Client: The target is a minor tail protein from an unclassified Caudoviricetes virus, possibly just one domain: MAALTTKVLSDDGSAPTLAAANATDTAQVGNGLNTFLVYRNTGSAGSATATITPPGKTSYGVNLPPKTITVPTSGEAWVPLRREYADETGRASITHAGAGLGDLKVAVVRVG

The starting design is a 74-residue minibinder: MSRREQARLVVEVFSGEGYLPGPDSAFIRRLARRAAEVAARGEEELSEADEDALAIFRALARLALRIERRRHHQ

This is the structural model for those sequences.
């Protein structure tokens, strides 16, 4: 498990550096509008999945649905971090799986 | 500025090597292009993936406008 560090994509032209995904990572959600998980699957072993499990419940007492993204081989994805994903410390919990996990790279990017 | 003009600006700003230099940034340019394409389609029925792309597009568009404004102040 690792706490991912937020990389800022600002007007200075810096590219975010992606790092190997762990089976479980956490990410700061921020204001829920401008922070994203960014994925690349760099290999050919298979797809990887990222699943965010929100901590809260609906008004009917049912767990909020997980957010799942599939990153195919040689693929990329951005996943908005929404306020409902945040625990009481403001962080989302993400699990990673699939044949492509060993080739999955991730960053947390705040745009702006 | 219309949504389509914003989409063109997003592509223009993020396609340039000067803003996101090097080969490690190519995936950002591809993601920006995809988000702009979703934004240009209009507001018919949107899938969850389309809504995610629009969230990305809105964030990128705000940054692109800031970059464009700085260019005009030089």
């Amino acid at each position: 498990m690792a706490a991912l560090t937020t990389k800022v994509l600002s007007d200075d032209g810096s590219a975010p550096t992606l790092a190997a995904a762990n089976a479980t990572d956490t990410a700061q959600v921020g204001n829920g509008l401008n922070t994203f998980l960014v994925y690349r699957n760099t290999g050919s072993a298979g797809s990887a999945t990222a699943t965010i499990t929100p901590p809260g419940k609906t008004s009917y007492g049912v767990n909020l649905p997980p957010k799942t993204i599939t990153v195919p081989t040689s693929g990329e994805a951005w996943v908005p971090l929404r306020r409902e994903y945040a625990d009481e410390t403001g962080r989302a919990s993400i699990t990673h799986a699939g044949a492509g996990l060993g080739d999955l790279k991730v960053a947390v990017v705040r745009v702006g | 500025m219309s949504r389509r003009e914003q989409a063109r600006l997003v592509v223009e700003v993020f396609s340039g090597e000067g803003y996101l230099p090097g080969p490690d940034s190519a995936f950002i340019r591809r993601l920006a292009r995809r988000a702009a394409e979703v934004a240009a389609r209009g507001e018919e029925e949107l899938s969850e993936a389309d809504e995610d792309a629009l969230a990305i597009f809105r964030a990128l568009a705000r940054l692109a406008l800031r970059i464009e404004r700085r260019r005009h102040h030089q």

What is the site like?

Consultant: Target strands offer a hydrophobic patch, including L9, F36, W78 and V111, bordered by charged R40, K67, E76 and R82 and a loop carrying D11. The binder covers it with helices 2 and 3 and the loop around its own Y19. Every structure and outcome here is computed, not measured. Each mutant is compared with the parent, the best design so far.

Client: Is this binder improved by D24L, F27W, I28L and L60F?

Consultant: It appears not; predicted binding is about equal, so the parent stays. In helix 3, F60 adds target L9 and V111 to its W78 contact. In helix 2, W27 trades target L18, V38, R40 and E76 for W78, which position 28 lets go. Loop residue L24 only grazes the target. Gains and losses may cancel.

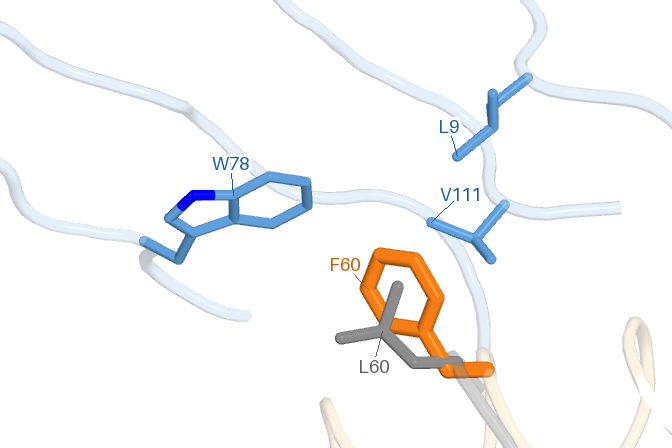
L60F beside target L9, W78 and V111, with the old side chain gray, the new one orange and target residues blue. Here and below, any dashes link polar atoms that lie close in one sampled model; the text goes by what most predictions agree on, which may be fewer bonds.

Client: Tell me whether P21S, F27Q, I56V and R66H leave the design binding the target better or worse than the parent.

Consultant: Far better, by prediction, and this mutant becomes the parent. Where P21 had no steady contact, S21 hydrogen-bonds to the backbone of target G13 and A15; serine has the backbone NH that proline lacks. Q27 still lies against target R40 and E76 and adds a hydrogen bond to the Y39 backbone. H66 hydrogen-bonds to target D11, which R66 only brushed, while V56 stays on F36 and W78. The new polar bonds plausibly help, but no change can take sole credit.

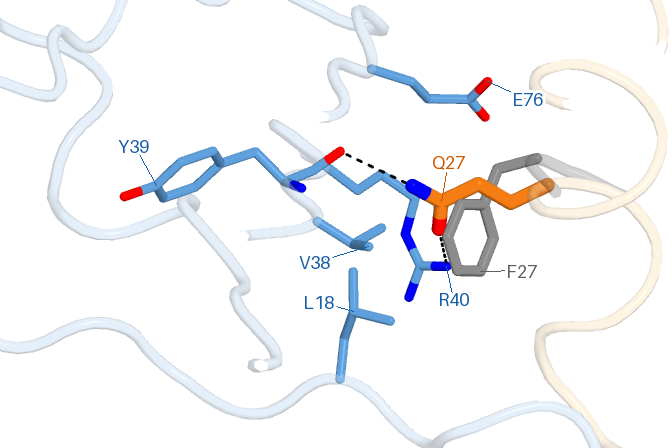
F27Q with target L18, V38, Y39, R40 and E76.

Client: Is the S21T, Q27W mutant a poorer binder than the parent?

Consultant: Yes, far poorer in the predictions. T21 preserves serine's hydrogen bonds, but W27, resting on target L18, R40 and E76, loses the bond to Y39. Binder I28 also leaves target W78. I suspect the tryptophan, though it isn't tested alone.

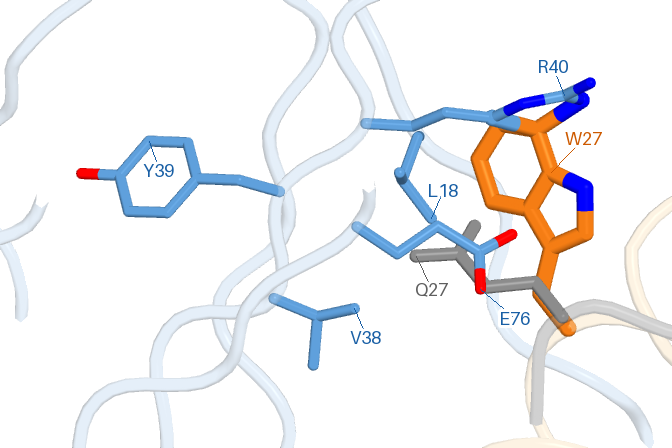
Q27W with target L18, Y39, R40 and E76.

Client: I'm tempted to drop Y19L with L20F from the panel. Would I miss a better binder?

Consultant: No, drop it; predicted binding declines. In the binder's loop, Y19 hydrogen-bonds to the target S10 backbone and touches D11 and G13, whereas L19 keeps only D11. F20 settles on target L9 and G13, which leucine grazed, but binder S21 and D24 lose hydrogen bonds to the target backbone. Extra packing seems not to repay those losses.

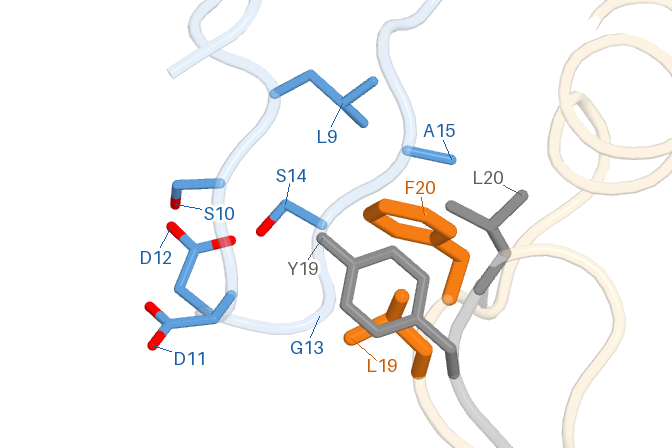
Y19L and L20F with target L9, S10, D11 and G13.

Client: Do L20V, D52Q, V56P and A59I improve the binder?

Consultant: It appears not; predicted binding is far worse. No reliable pose emerges, so I can only reason from the parent. Glutamine removes the charge that pairs D52 with target K67 and R82. Proline may distort helix 3 over target F36 and W78, and isoleucine may crowd the spot where A59 meets N34, F36 and V111.

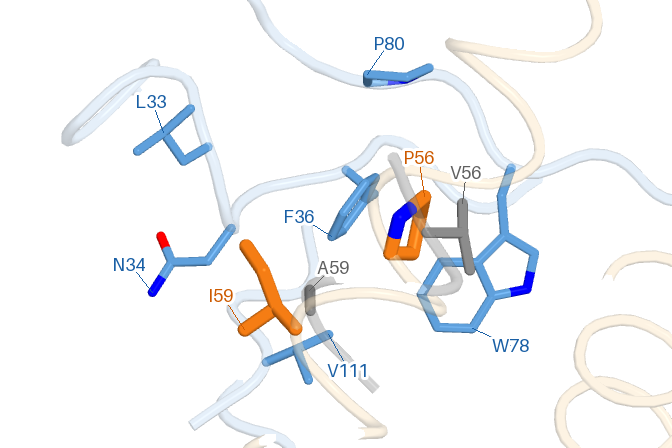
A59I and V56P laid onto the parent's pose, with target N34, F36, W78 and V111.

Client: With D24Y, Q27H, E48M and A59F, does the design bind better or worse than the parent?

Consultant: Far worse, as modelled, and the binder's placement is uncertain. The changes replace D24 and Q27, which hydrogen-bond to the backbone of target L18 and Y39, remove E48's salt bridge to target K67, and put a ring where small A59 sat. Any could contribute.

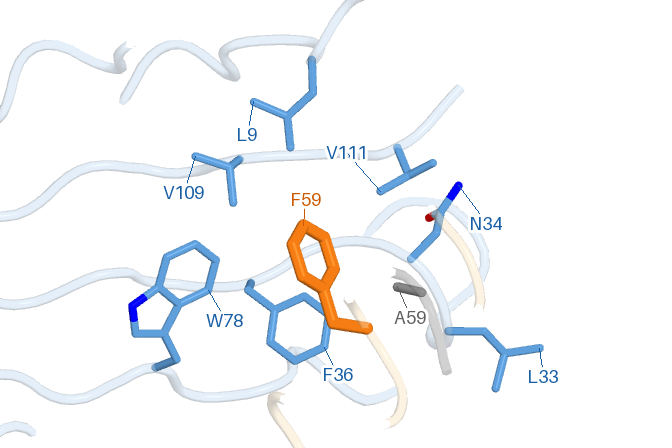
A59F with target L9, N34, F36, W78 and V111.

Client: Is the L20P, L31Q, G42P, A61L mutant a poorer binder?

Consultant: No, it is predicted to bind better, and becomes the parent. In helix 2, Q31 keeps target W78 but gives up leucine's contacts with E76 and A77. P20 only skims the target, and positions 42 and 61 make no steady contact. Binder Y19 gains target D12, I28 moves from target W78 to L9, and E48's salt bridge disappears. These contacts don't clearly explain the gain; the prolines might stiffen the binder's loops.

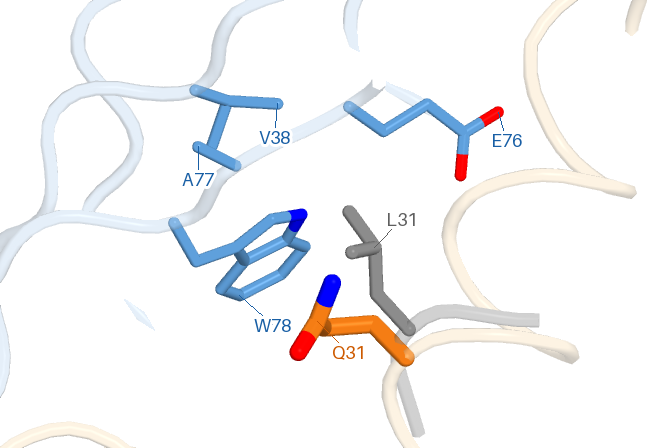
L31Q with target V38, E76, A77 and W78.

Client: If I drop E51D with A53E, do I miss a better binder?

Consultant: Yes, keep it; predicted binding improves, making this the parent. Both changes are in helix 3. Position 51 hardly reaches target R82 either way, and 53 makes no steady contact. Elsewhere, binder Y19, P20 and L60 gain packing on target S10, A15 and V111, respectively, while Y19 and S21 lose contacts with G13. Any benefit looks indirect.

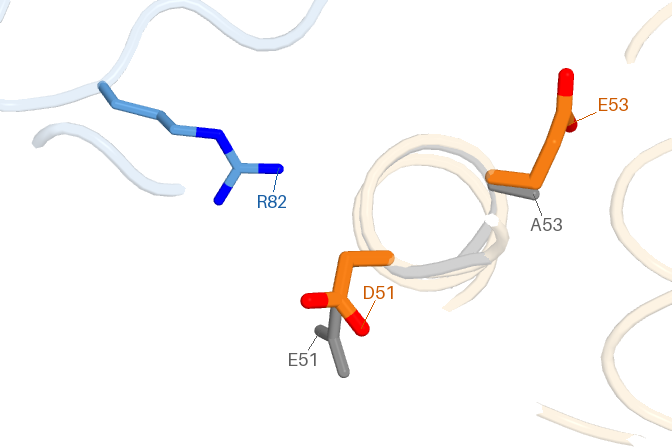
E51D and A53E with target R82.

Client: Is the binder improved by R30Q and R34K?

Consultant: It appears not; the prediction is far worse, with no dependable pose. In the parent, both helix 2 arginines form salt bridges with target E76. Glutamine is neutral, and lysine, though positive, lacks arginine's broad hydrogen-bonding head. That suggests the pairing matters, without showing which arginine matters more.

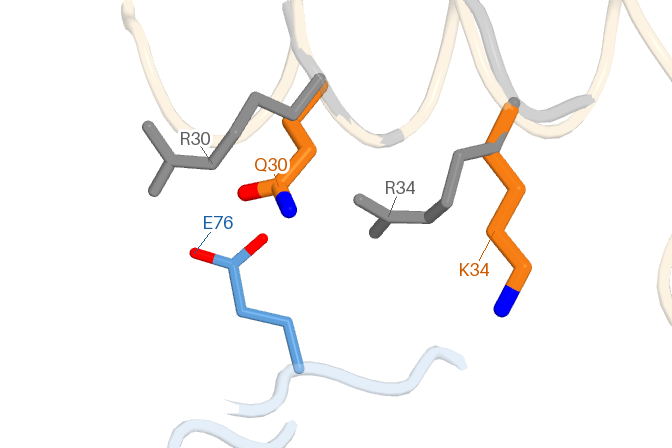
R30Q and R34K laid onto the parent's pose, with target E76.

Client: Tell me how the mutant with P20K, D24P, L60I and R70L binds the target compared with the parent.

Consultant: Far worse, computationally, and the model cannot place the binder with confidence. The parent's D24 and R70 form salt bridges, the first with target R40, the second with D11 and D12. Proline and leucine can make none of them. The packing of P20 on target A15 and L60 on V111 may suffer too.

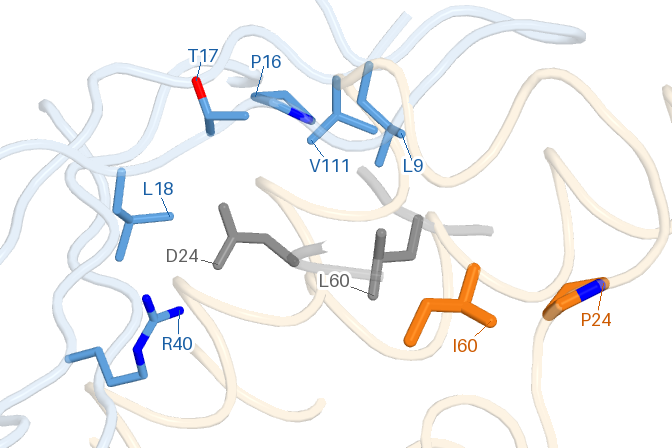
D24P and L60I laid onto the parent's pose, with target L9, L18, R40 and V111.

Client: Is the mutant with P23L, A55S, I67T and R70K a poorer binder?

Consultant: Yes, much poorer by prediction, and its pose is unresolved. In the parent, P23 just brushes target T17, A55 rests on P80, and I67 and R70 press on D11. Serine and threonine make two nonpolar contacts more polar, and lysine may span target D11 and D12 less well than arginine. I can't separate these effects.

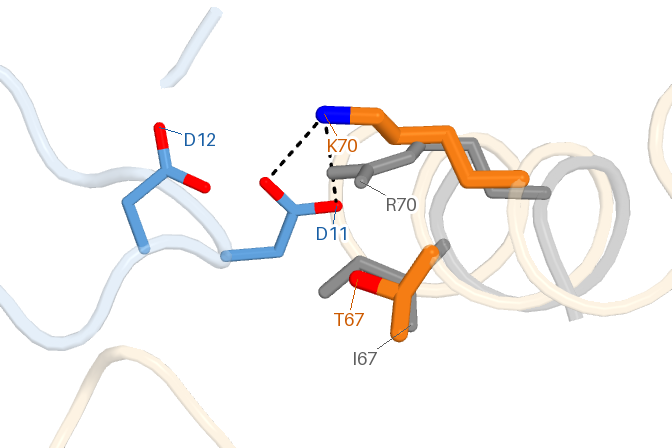
R70K and I67T with target D11 and D12.

Client: Would dropping P20K with A59F mean missing a better binder?

Consultant: No, drop it; predicted binding falls sharply. F59 reaches more of the target than alanine, adding L9, W78, V109 and R110 while leaving N34. But K20 loses proline's contact with target A15, and binder Y19 loses its hold on S10 and D11. The ring may shift the binder, or lysine may loosen its loop.

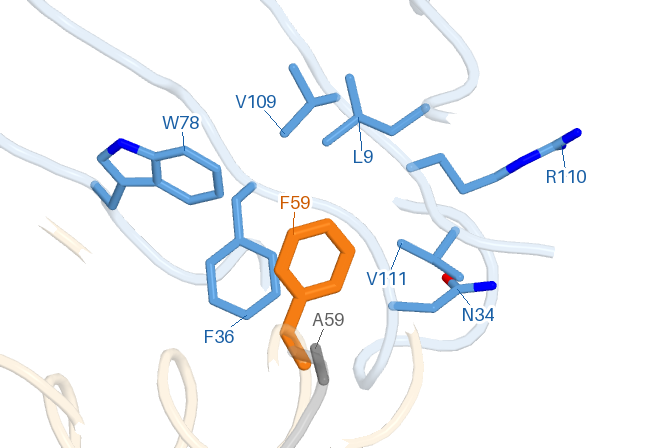
A59F with target L9, N34, F36, W78, V109, R110 and V111.

Client: Do F14Y, P20F, R34L and D51T improve the binder?

Consultant: It appears not; modelled binding is far worse, without a trustworthy pose. Binder F14, in helix 1, and D51 are marginal contacts in the parent. Likelier causes are leucine removing binder R34's salt bridge to target E76, or phenylalanine disturbing the loop where P20 meets target A15.

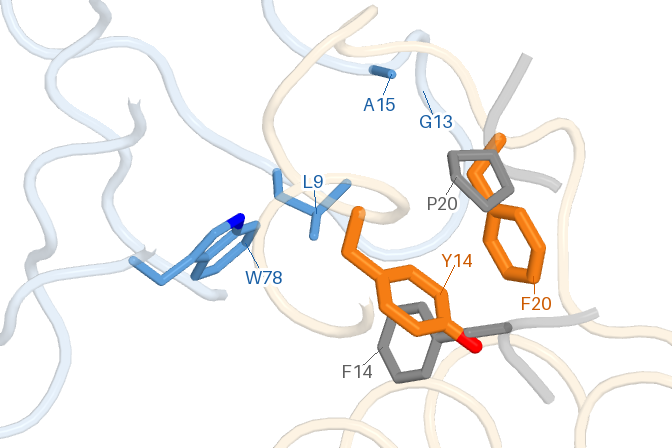
P20F and F14Y laid onto the parent's pose, with target L9, G13, A15 and W78.

Client: Is binding better or worse with R30F, Q31V, R34V and L63F?

Consultant: Far worse, according to the prediction, and no convincing pose appears. With both arginines replaced by nonpolar residues, target E76 loses its salt-bridge partners. Valine may alter position 31's contact with target W78. In helix 3, L63 nestles among target L9, S10, D11, V111 and G112, where a ring may fit poorly.

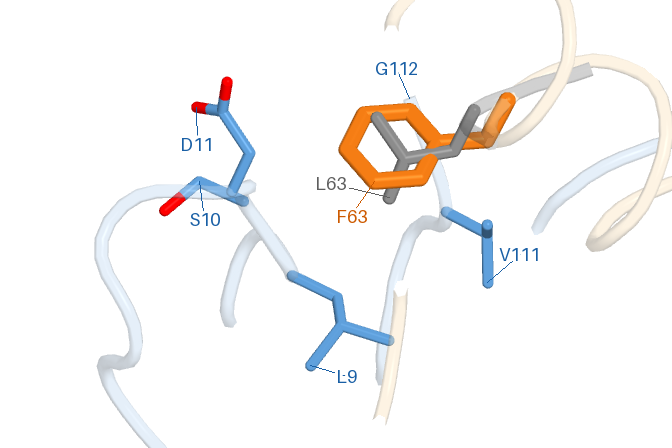
L63F with target L9, S10, D11, V111 and G112.

Client: Is the D52N, L60Y mutant poorer than the parent?

Consultant: Yes, its predicted binding is far poorer. N52 still rests on target P80 but loses the salt bridges to K67 and R82. Y60 adds target W78 to its V111 contact, while binder R70 loses its bridge to D12. Asparagine is nearly aspartate's shape, so I suspect the missing charge, although tyrosine may share the blame.

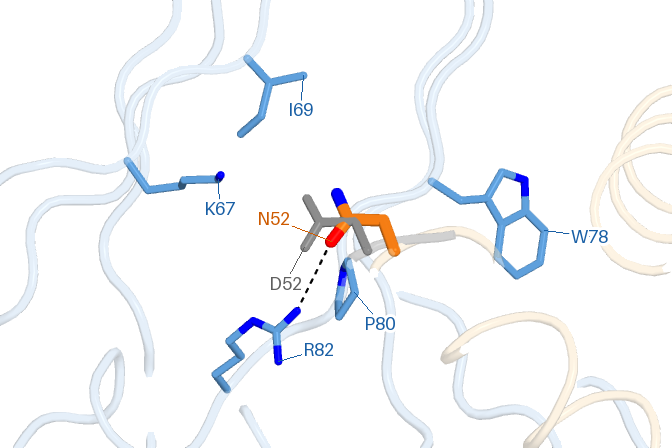
D52N with target K67, W78, P80 and R82.

Client: I'm tempted to drop D24E with Q27W. Would I lose a better binder?

Consultant: No, it is expected to bind worse. E24 keeps the charge, yet loses aspartate's bonds to target L18 and R40 and merely grazes A15. W27 lies on target P16, L18, V38 and W78, forfeiting glutamine's hydrogen bonds to Y39 and R40. Short polar side chains seem to fit here better.

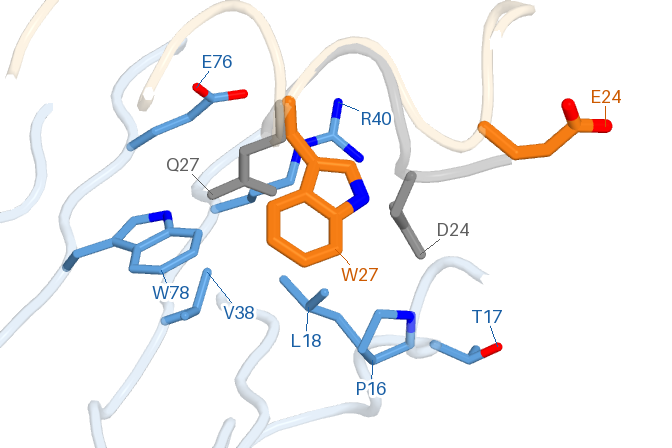
Q27W and D24E with target P16, L18, V38, R40 and W78.

Client: Which design comes out best?

Consultant: The parent carrying P21S, F27Q, I56V and R66H, then L20P, L31Q, G42P and A61L, then E51D and A53E. It is predicted to bind far better than the start, with a confidently modelled interface: MSRREQARLVVEVFSGEGYPSGPDSAQIRRQARRAAEVAARPEEELSEADDDELAVFRALLRLALHIERRRHHQ

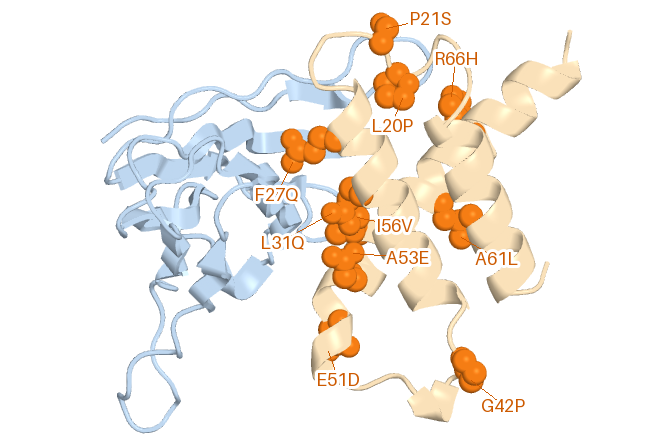
The final complex, with the target pale blue, the binder pale orange and side chains that differ from the start as orange spheres.

Client: So what does this target want from a binder?

Consultant: The predictions favor a compact hydrophobic center ringed by polar partners. Binder A55, V56, A59, L60 and L63 supply small to medium nonpolar side chains over target P80, F36, W78, V111 and L9. Around them, binder D52 pairs with target K67 and R82, binder R30 and R34 with target E76, and binder R70 with target D11 and D12, beside a hydrogen bond from H66. Binder Y19, S21, D24 and Q27 hydrogen-bond to the target backbone at S10, A15, L18 and Y39, respectively.

The predictions disfavor neutralizing those charges, enlarging A59, or replacing Q27 with an aromatic ring. Even conservative swaps at the charged positions appear in mutants predicted to bind worse. Since the changes come in groups, each preference is an inference, but extra packing repeatedly fails to make up for lost hydrogen bonds and salt bridges.